# Designing a nanobody against a DUF503 domain-containing protein

Target, a DUF503 domain-containing protein: MTLATLRLELRVGNCESLREKRRRMQAIMSKLRQHFNVSITEDGRIDDPAHALLIVAVVGRTRRDTRETLDRVADAVAAYPRAELLSQVITEV

Starting nanobody, numbered sequentially along the chain: QVQLVESGGGLVQAGGSLRLSCAVSGRTSSVKAVGWFRQAPGKEREFVAGIGWIIGFTYVADSAKGRFTISRDNAKNSVYLQMDSLKPEDTALYYCAAGEKKANGGFRRESDYAYWGQGTQVTVSS

In silico complex, binder last:
């Protein structure tokens, strides 16, 4: 049994307000939860209209399975047009 | 290696519609996004629309917004560009392309795409 986390840093450009940034972040988190069996939350920069930090957690049978899932999550986020993926870091617990 | 084959181009009158198809084959598990680009004679190739390969997030360039729709069929590994309300300005060679590398800008730039099709001609007469 393996637990792994993925930390994602995003630039959320062209937002007119913090409300709009938060709406975009809720939309992407909702889509990720629909496509992946993962747990997701924001981890800071809640009051920054231009940036966001996401933490994604997954449990699995093997390190390969958890890493593969988190890699696919990162790939999905990289294709999201309303934010730019700046960094991604996987940590195995 | 990824291969892309476009189809569905042709001659159509202004105001008409066409549906372009892009069949994606080869190492499709490495694909992160598919995009459509176009190049009119004497102009630079420009982004038209893109779709995420894993989650189908879509983006359509301002010049085509409201007229073009991008979609995909996962079972057929295919991406479609529905082009409605066509104008003579839409006349171009249309390419589909696949992004494999991580891209920081959401796969909107030509440099984000590593694999390209041969192109399909769309001609819109007035």
């Amino acid at each position: 049994m393996t637990l792994a986390t993925l930390r994602l840093e995003l630039r959320v450009g062209n937002c007119e307000s913090l409300r709009e940034k938060r709406r975009r972040m809720q939309a992407i988190m909702s889509k990720l939860r629909q496509h992946f069996n993962v747990s997701i939350t924001e981890d800071g920069r809640i009051d920054d209209p231009a940036h966001a930090l996401l933490i994604v957690a997954v449990v699995g049978r093997t390190r390969r399975d958890t890493r593969e899932t988190l890699d696919r999550v990162a790939d999905a986020v990289a294709a999201y047009p309303r934010a730019e993926l700046l960094s991604q870091v996987i940590t195995e617990v | 290696q990824v291969q892309l084959v476009e189809s569905g181009g042709g001659l159509v009158q202004a105001g008409g519609s066409l549906r372009l198809s892009c069949a994606v084959s080869g190492r499709t598990s490495s694909v992160k996004a598919v995009g459509w680009f176009r190049q009119a004679p004497g102009k630079e190739r420009e982004f038209v629309a893109g779709i995420g390969w894993i989650i189908g997030f879509t983006y359509v360039a301002d010049s085509a917004k409201g007229r073009f729709t991008i979609s995909r069929d996962n079972a057929k590994n295919s991406v479609y560009l529905q082009m409605d309300s066509l104008k003579p300005e839409d006349t171009a060679l249309y390419y589909c392309a696949a992004g494999e590398k991580k891209a920081n800008g959401g796969f909107r730039r030509e440099s984000d795409y590593a694999y390209w099709g041969q192109g399909t001609q769309v001609t819109v007469s007035s």

All structures and binding outcomes here are computed predictions, not measurements.

## 1. What happens when the binder's CDR3 takes lysine 102 to arginine, asparagine 104 to glycine and glycine 106 to asparagine?

Predicted affinity is higher, and this variant becomes the running best. Lys102 rests only on the target's Leu85, whereas Arg102 also lies along Ala74, Asp75 and Ala78, forms a salt bridge with Asp75 and hydrogen-bonds to Gln88. Gly104 gives up packing on the target's Glu84, and Asn106 only grazes the surface. Arginine's long reach and broad charged tip plausibly help, though no mutation is tested alone.

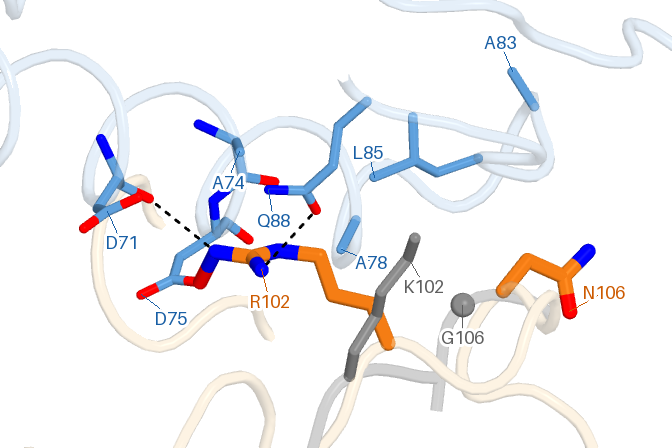
Lysine 102 to arginine and glycine 106 to asparagine near the target's Asp75, Leu85 and Gln88, with old side chains gray, new ones orange and target residues blue. In every panel, a dashed line is a polar contact in that particular model; the text follows the consensus of the predictions, so the two can differ.

## 2. How do tyrosine 59 to methionine, glycine 105 to isoleucine and arginine 108 to tyrosine fare?

The modelled interaction gets weaker. In CDR2, Met59 still packs on the target's Pro81, and in CDR3, Ile105 gains a backbone hydrogen bond with the target's Ala78. Tyr108, however, loses arginine's packing and hydrogen bond at Pro81, and the binder's Arg102 sheds some packing. These losses may outweigh the gain.

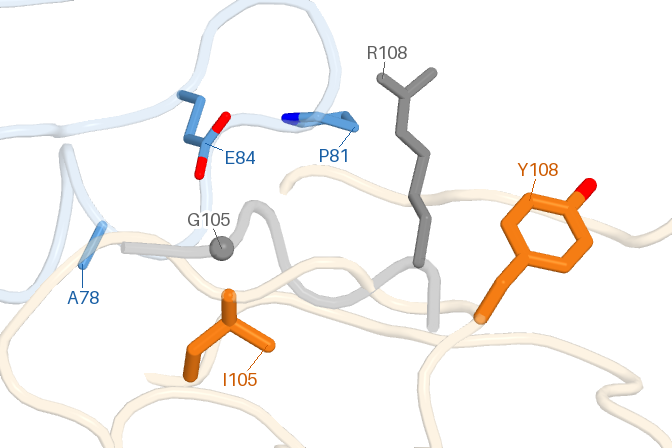
Glycine 105 to isoleucine and arginine 108 to tyrosine, with the target's Ala78, Pro81 and Glu84.

## 3. What does phenylalanine 107 to tyrosine do?

The modelled interface improves, and the mutation is carried forward. Either ring covers the target's helical Ala78 and Ala79, while the binder's Gly105 now gains a backbone hydrogen bond to the target's Glu84. The added hydroxyl has no evident partner, so it may help indirectly by settling CDR3.

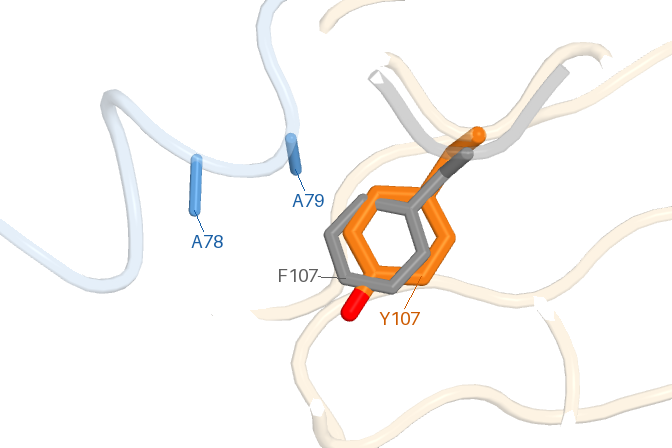
Phenylalanine 107 to tyrosine, with the target's Ala78 and Ala79.

## 4. Does glycine 105 to aspartate make a difference?

Predicted affinity is about the same, so the running best stays. Asp105 finds no lasting contact, and backbone hydrogen bonds to the target's Glu84 and Leu85 disappear. The binder's Arg102 and Asn106 gain others, to the target's Asp71 and Tyr80 respectively, which may compensate.

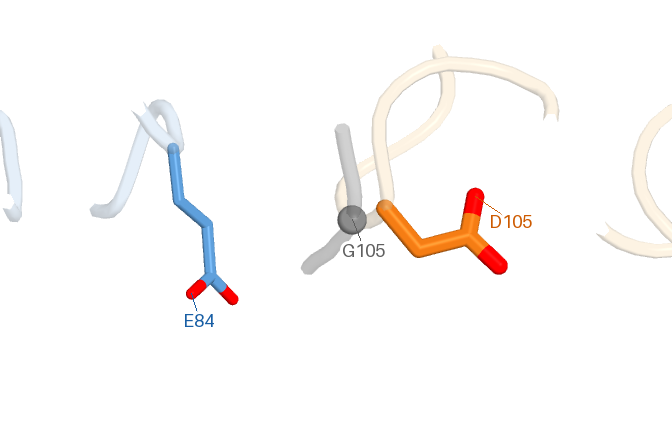
Glycine 105 to aspartate, with the target's Glu84.

## 5. What comes of alanine 33 to threonine, arginine 102 to lysine and asparagine 106 to glycine?

This variant scores far below the running best. No reliable binding arrangement emerges, so its contacts cannot be read. It removes the arginine that pairs with the target's Asp71 and Asp75, and enlarges a CDR1 residue beside the target's Ala79. Since the starting design docks with Lys102 and Gly106, Thr33 or the combination may be responsible.

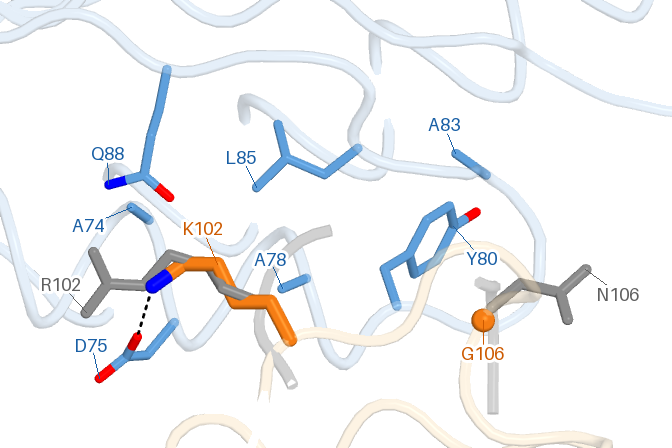
Arginine 102 to lysine and asparagine 106 to glycine, with the target's Asp75, Ala78, Leu85 and Gln88.

## 6. What about phenylalanine 57 to alanine, glycine 104 to threonine and asparagine 106 to glycine?

The modelled interface deteriorates sharply. In CDR2, Phe57 spans from the target's helical Ile28 and Lys31 to its loop residues Tyr80 and Pro81, but Ala57 reaches only the loop. Thr104 loses glycine's backbone hydrogen bond with the target's Leu85, and Gly106 hardly makes contact. Both the lost ring and the lost backbone pairing are plausible causes.

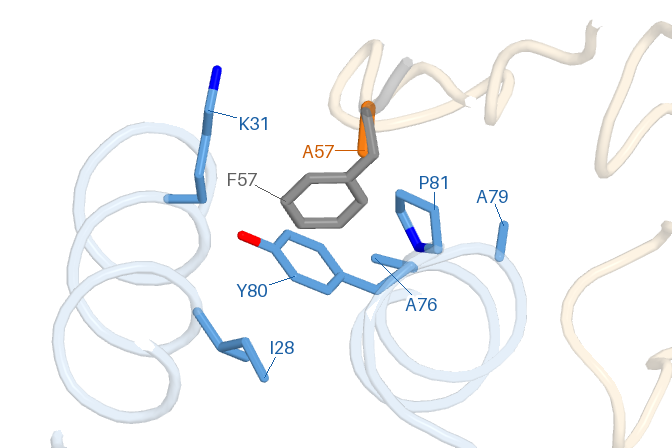
Phenylalanine 57 to alanine, with the target's Ile28, Lys31, Tyr80 and Pro81.

## 7. How do glycine 105 to asparagine and asparagine 106 to tryptophan affect the complex?

Together they are predicted to weaken binding. Trp106 gains packing on the target's Pro81, but Asn105 loses the bond to Glu84, and the binder's Arg102 loses its hold on the target's Asp71, Leu85 and Gln88. The added bulk may displace the loop around that arginine.

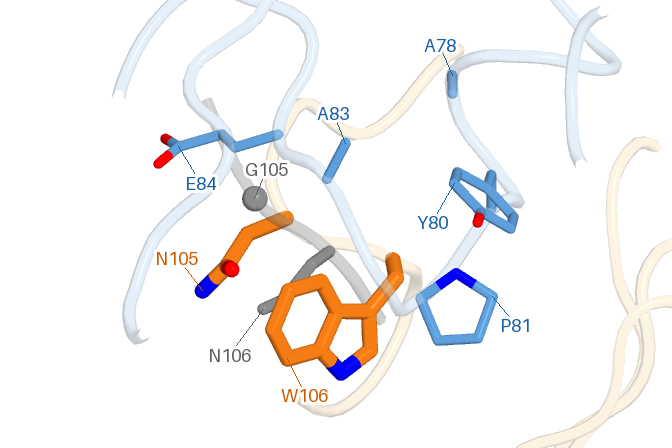
Glycine 105 to asparagine and asparagine 106 to tryptophan, with the target's Pro81 and Glu84.

## 8. What is the effect of glycine 105 to lysine?

The variant scores level with the running best and is not kept. Lys105 forms a salt bridge with the target's Glu84, but the binder's Arg102 loses its salt bridge with Asp71, and Gly104 its backbone bond with Leu85. An attractive new charge pair can apparently be cancelled by shifts elsewhere.

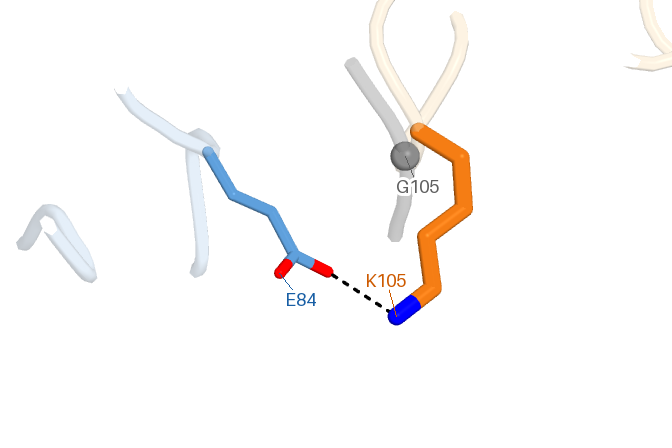
Glycine 105 to lysine, with the target's Glu84.

## 9. Where does isoleucine 54 to phenylalanine lead?

Predicted affinity is much lower. In CDR2, Ile54 packs on the target's helical Asp75 and Ala76, whereas Phe54 leaves them for the target's Phe36. This mutation stands alone, and it suggests that the site fits a compact branched side chain better than a rigid ring.

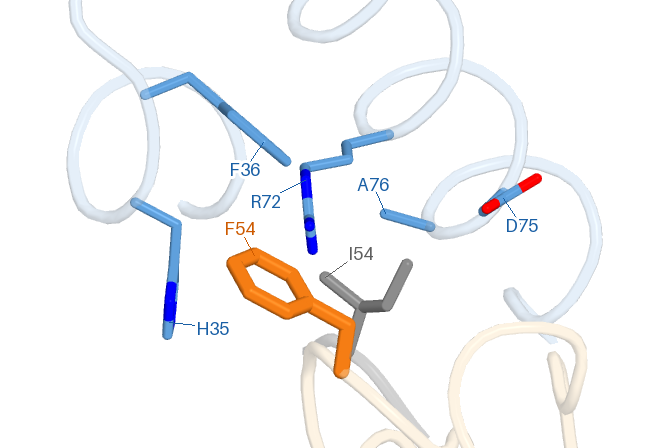
Isoleucine 54 to phenylalanine, with the target's Phe36, Asp75 and Ala76.

## 10. What do phenylalanine 57 to tryptophan and alanine 103 to leucine bring?

The modelled interaction gets stronger, making this the running best. Trp57 keeps phenylalanine's contacts, adds the target's Ala79 and hydrogen-bonds to the backbone of Ala76, something its indole NH allows and phenylalanine's ring cannot do. In CDR3, Leu103 packs on the target's strand at Leu85 and Ser87, where alanine only brushes the surface. Either or both could account for the gain.

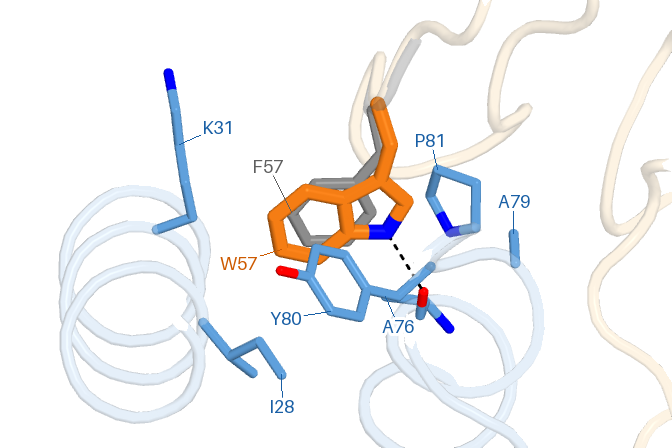
Phenylalanine 57 to tryptophan, with the target's Ile28, Lys31, Ala76, Ala79, Tyr80 and Pro81.

## 11. What follows from tryptophan 57 to valine, leucine 103 to proline and asparagine 106 to glycine?

The variant falls far below the running best in predicted affinity. Val57, like alanine, reaches only the target's Tyr80 and Pro81, and Pro103 abandons the strand. The binder's Ile54 and Ile55 also lose some packing. A new backbone bond from Gly106 to the target's Ala78 seems too little to replace so much hydrophobic contact.

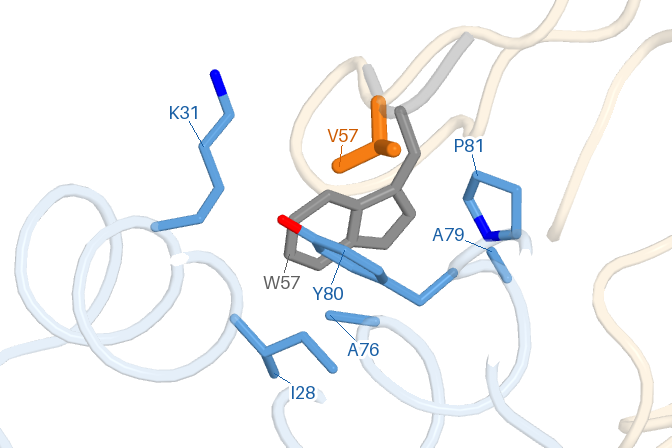
Tryptophan 57 to valine, with the target's Ile28, Lys31, Tyr80 and Pro81.

## 12. How does the design respond to isoleucine 54 to valine and tyrosine 107 to arginine?

The modelled interface deteriorates. The shorter Val54 retains the target's Ala76 but loses Arg72, Asp75 and a backbone bond to His35. Arg107 hydrogen-bonds to the backbone of the target's Ala78, yet no longer covers Ala78 and Ala79. Both mutations reduce packing, so either could contribute.

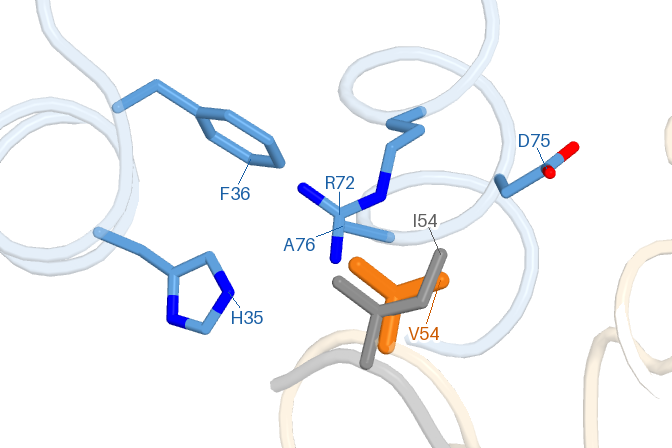
Isoleucine 54 to valine, with the target's His35, Arg72, Asp75 and Ala76.

## 13. What happens with glycine 52 to asparagine, tyrosine 59 to glutamate and glycine 105 to arginine?

Predicted affinity is far lower. Arg105 gains contacts around the target's Pro81 and Glu84, Glu59 loses the target's Arg82, and Asn52 in CDR2 still only skims Ala79. The whole binder shifts, and its Lys32 and Ile54 stop packing on the target's Asp75. Local gains appear to come at the expense of the overall fit.

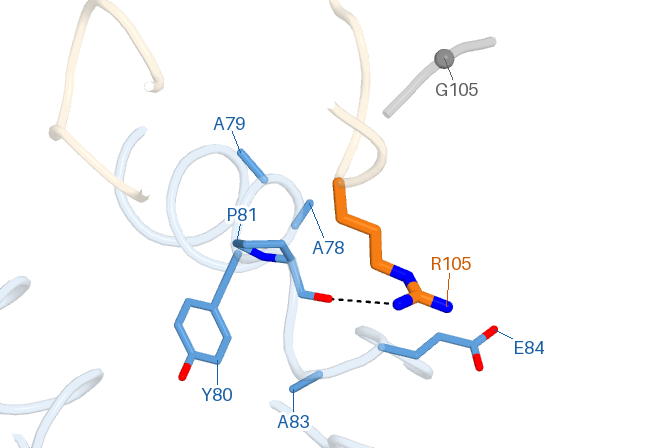
Glycine 105 to arginine, with the old binder laid onto the new pose, near the target's Ala79, Pro81, Ala83 and Glu84.

## 14. How do tyrosine 59 to phenylalanine, glycine 104 to valine and asparagine 106 to valine compare?

They are predicted to weaken binding greatly. Phe59 keeps the target's Pro81 but loses Arg82, Val106 makes little contact, and the binder's Trp57 slips off the target's Ile28. Val104, like threonine, loses the backbone bond with the target's Leu85, suggesting that glycine's flexibility helps this pairing.

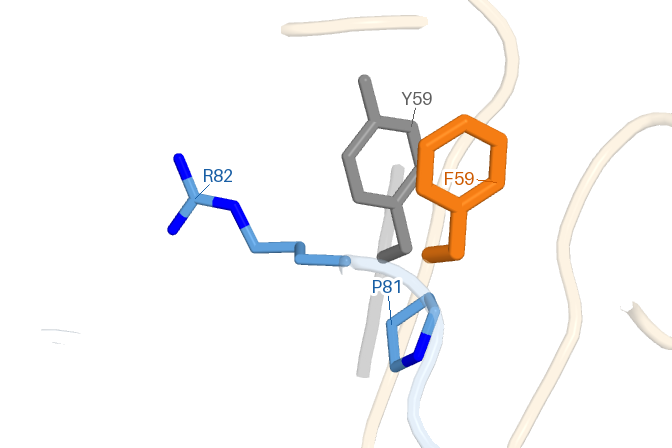
Tyrosine 59 to phenylalanine, with the target's Pro81 and Arg82.

## 15. Do lysine 101 to arginine and glycine 105 to lysine change anything?

The modelled interaction is about as strong as before, and neither mutation is kept. Both CDR3 positions touch the target faintly at most, before and after. This time Lys105 forms no salt bridge with the target's Glu84, so that pairing seems unreliable.

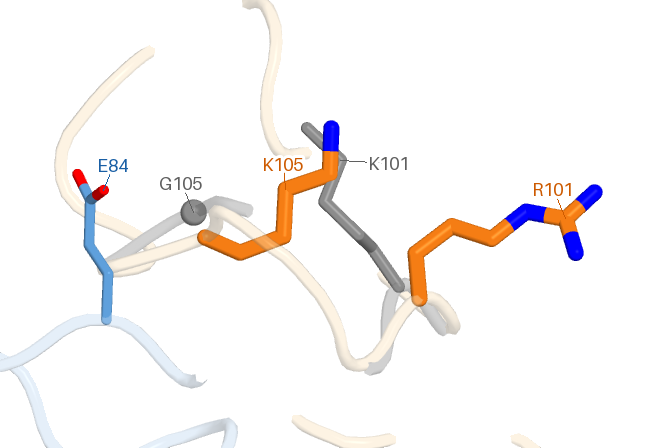
Lysine 101 to arginine and glycine 105 to lysine, with the target's Glu84.

## 16. What results from glycine 52 to serine and arginine 102 to glutamate?

This variant scores far below the running best, and the model cannot place it with confidence. Glutamate would put a negative charge where arginine pairs with the target's Asp71 and Asp75, making repulsion a likely cause. Ser52, beside the target's Ala79, may also contribute.

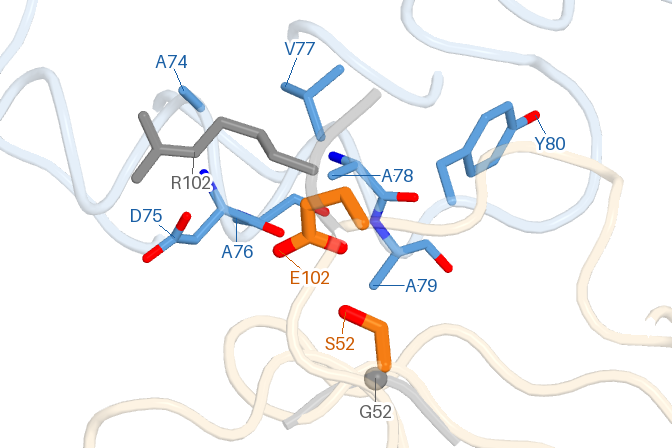
Glycine 52 to serine and arginine 102 to glutamate, laid onto the earlier design's pose, near the target's Asp75, Ala78 and Ala79.

## 17. Does glycine 56 to aspartate matter?

Predicted affinity is essentially unchanged, and the running best stands. Neither residue at this CDR2 position keeps in contact with the target, which probably explains why the charge is tolerated.

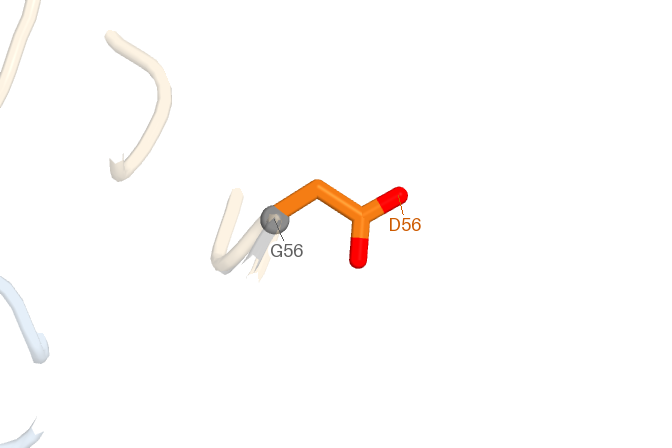
Glycine 56 to aspartate, with no target residue close enough to be drawn.

## 18. What do tryptophan 57 to tyrosine and arginine 102 to phenylalanine do?

The modelled interaction gets much weaker, with no dependable pose. Phe102 cannot reproduce arginine's salt bridges, and Tyr57 lacks tryptophan's larger ring. Because phenylalanine at 57 supports docking in earlier designs, the arginine is the likelier loss, though this is not isolated.

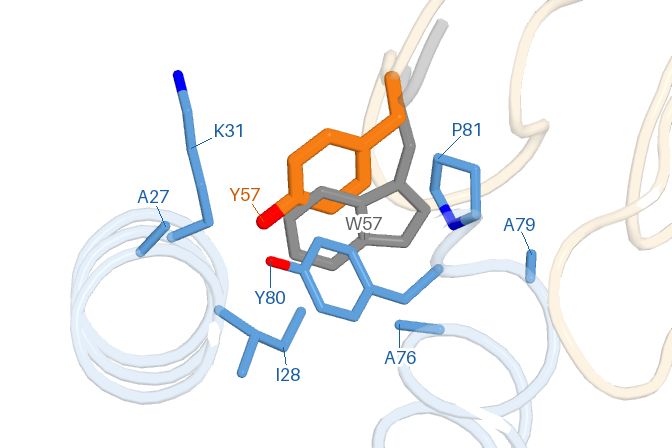
Tryptophan 57 to tyrosine, with the target's Ile28, Lys31, Ala76, Tyr80 and Pro81.

## Which design comes out ahead, and what does this target want?

Variant 10 is the overall best, with a confidently modelled interface and predicted affinity far above the start. It carries Trp57, Arg102, Leu103, Gly104, Asn106 and Tyr107.

Final design: QVQLVESGGGLVQAGGSLRLSCAVSGRTSSVKAVGWFRQAPGKEREFVAGIGWIIGWTYVADSAKGRFTISRDNAKNSVYLQMDSLKPEDTALYYCAAGEKRLGGNYRRESDYAYWGQGTQVTVSS

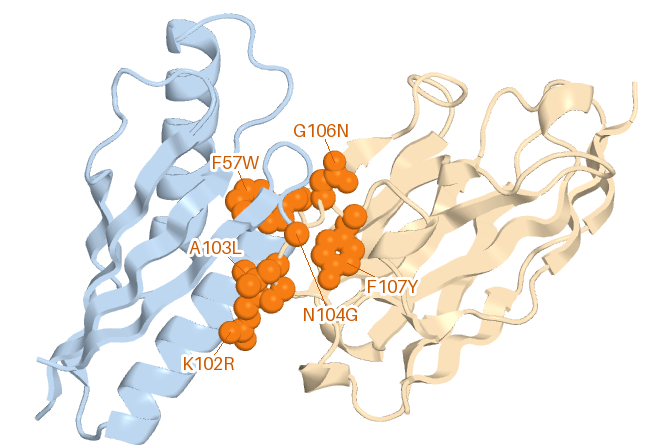
The final complex, with the target pale blue, the binder pale orange and side chains that differ from the start as orange spheres.

In CDR2, the predictions favor hydrophobic side chains against the target's helices: isoleucine at 54, the untested Ile55 beside it, and a large ring, best represented by Trp57, spanning the target's Ile28 to Pro81. They favor positive charge facing the target's Asp71 and Asp75, supplied by Arg102, with the unchanged Lys32 of CDR1 also pairing with Asp75.

The favored binder also places Leu103 and a flexible Gly104 along the target's strand at Leu85, Tyr107 over Ala78 and Ala79, and Tyr59 and Arg108 against Pro81. Asn106 makes little contact, yet every variant replacing it scores lower, always alongside other mutations.

The predictions argue against phenylalanine at 54 and, from combined mutations, against small residues at 57, branched residues at 104 and replacing Arg102. Adding charge at 56 or 105 brings no predicted gain.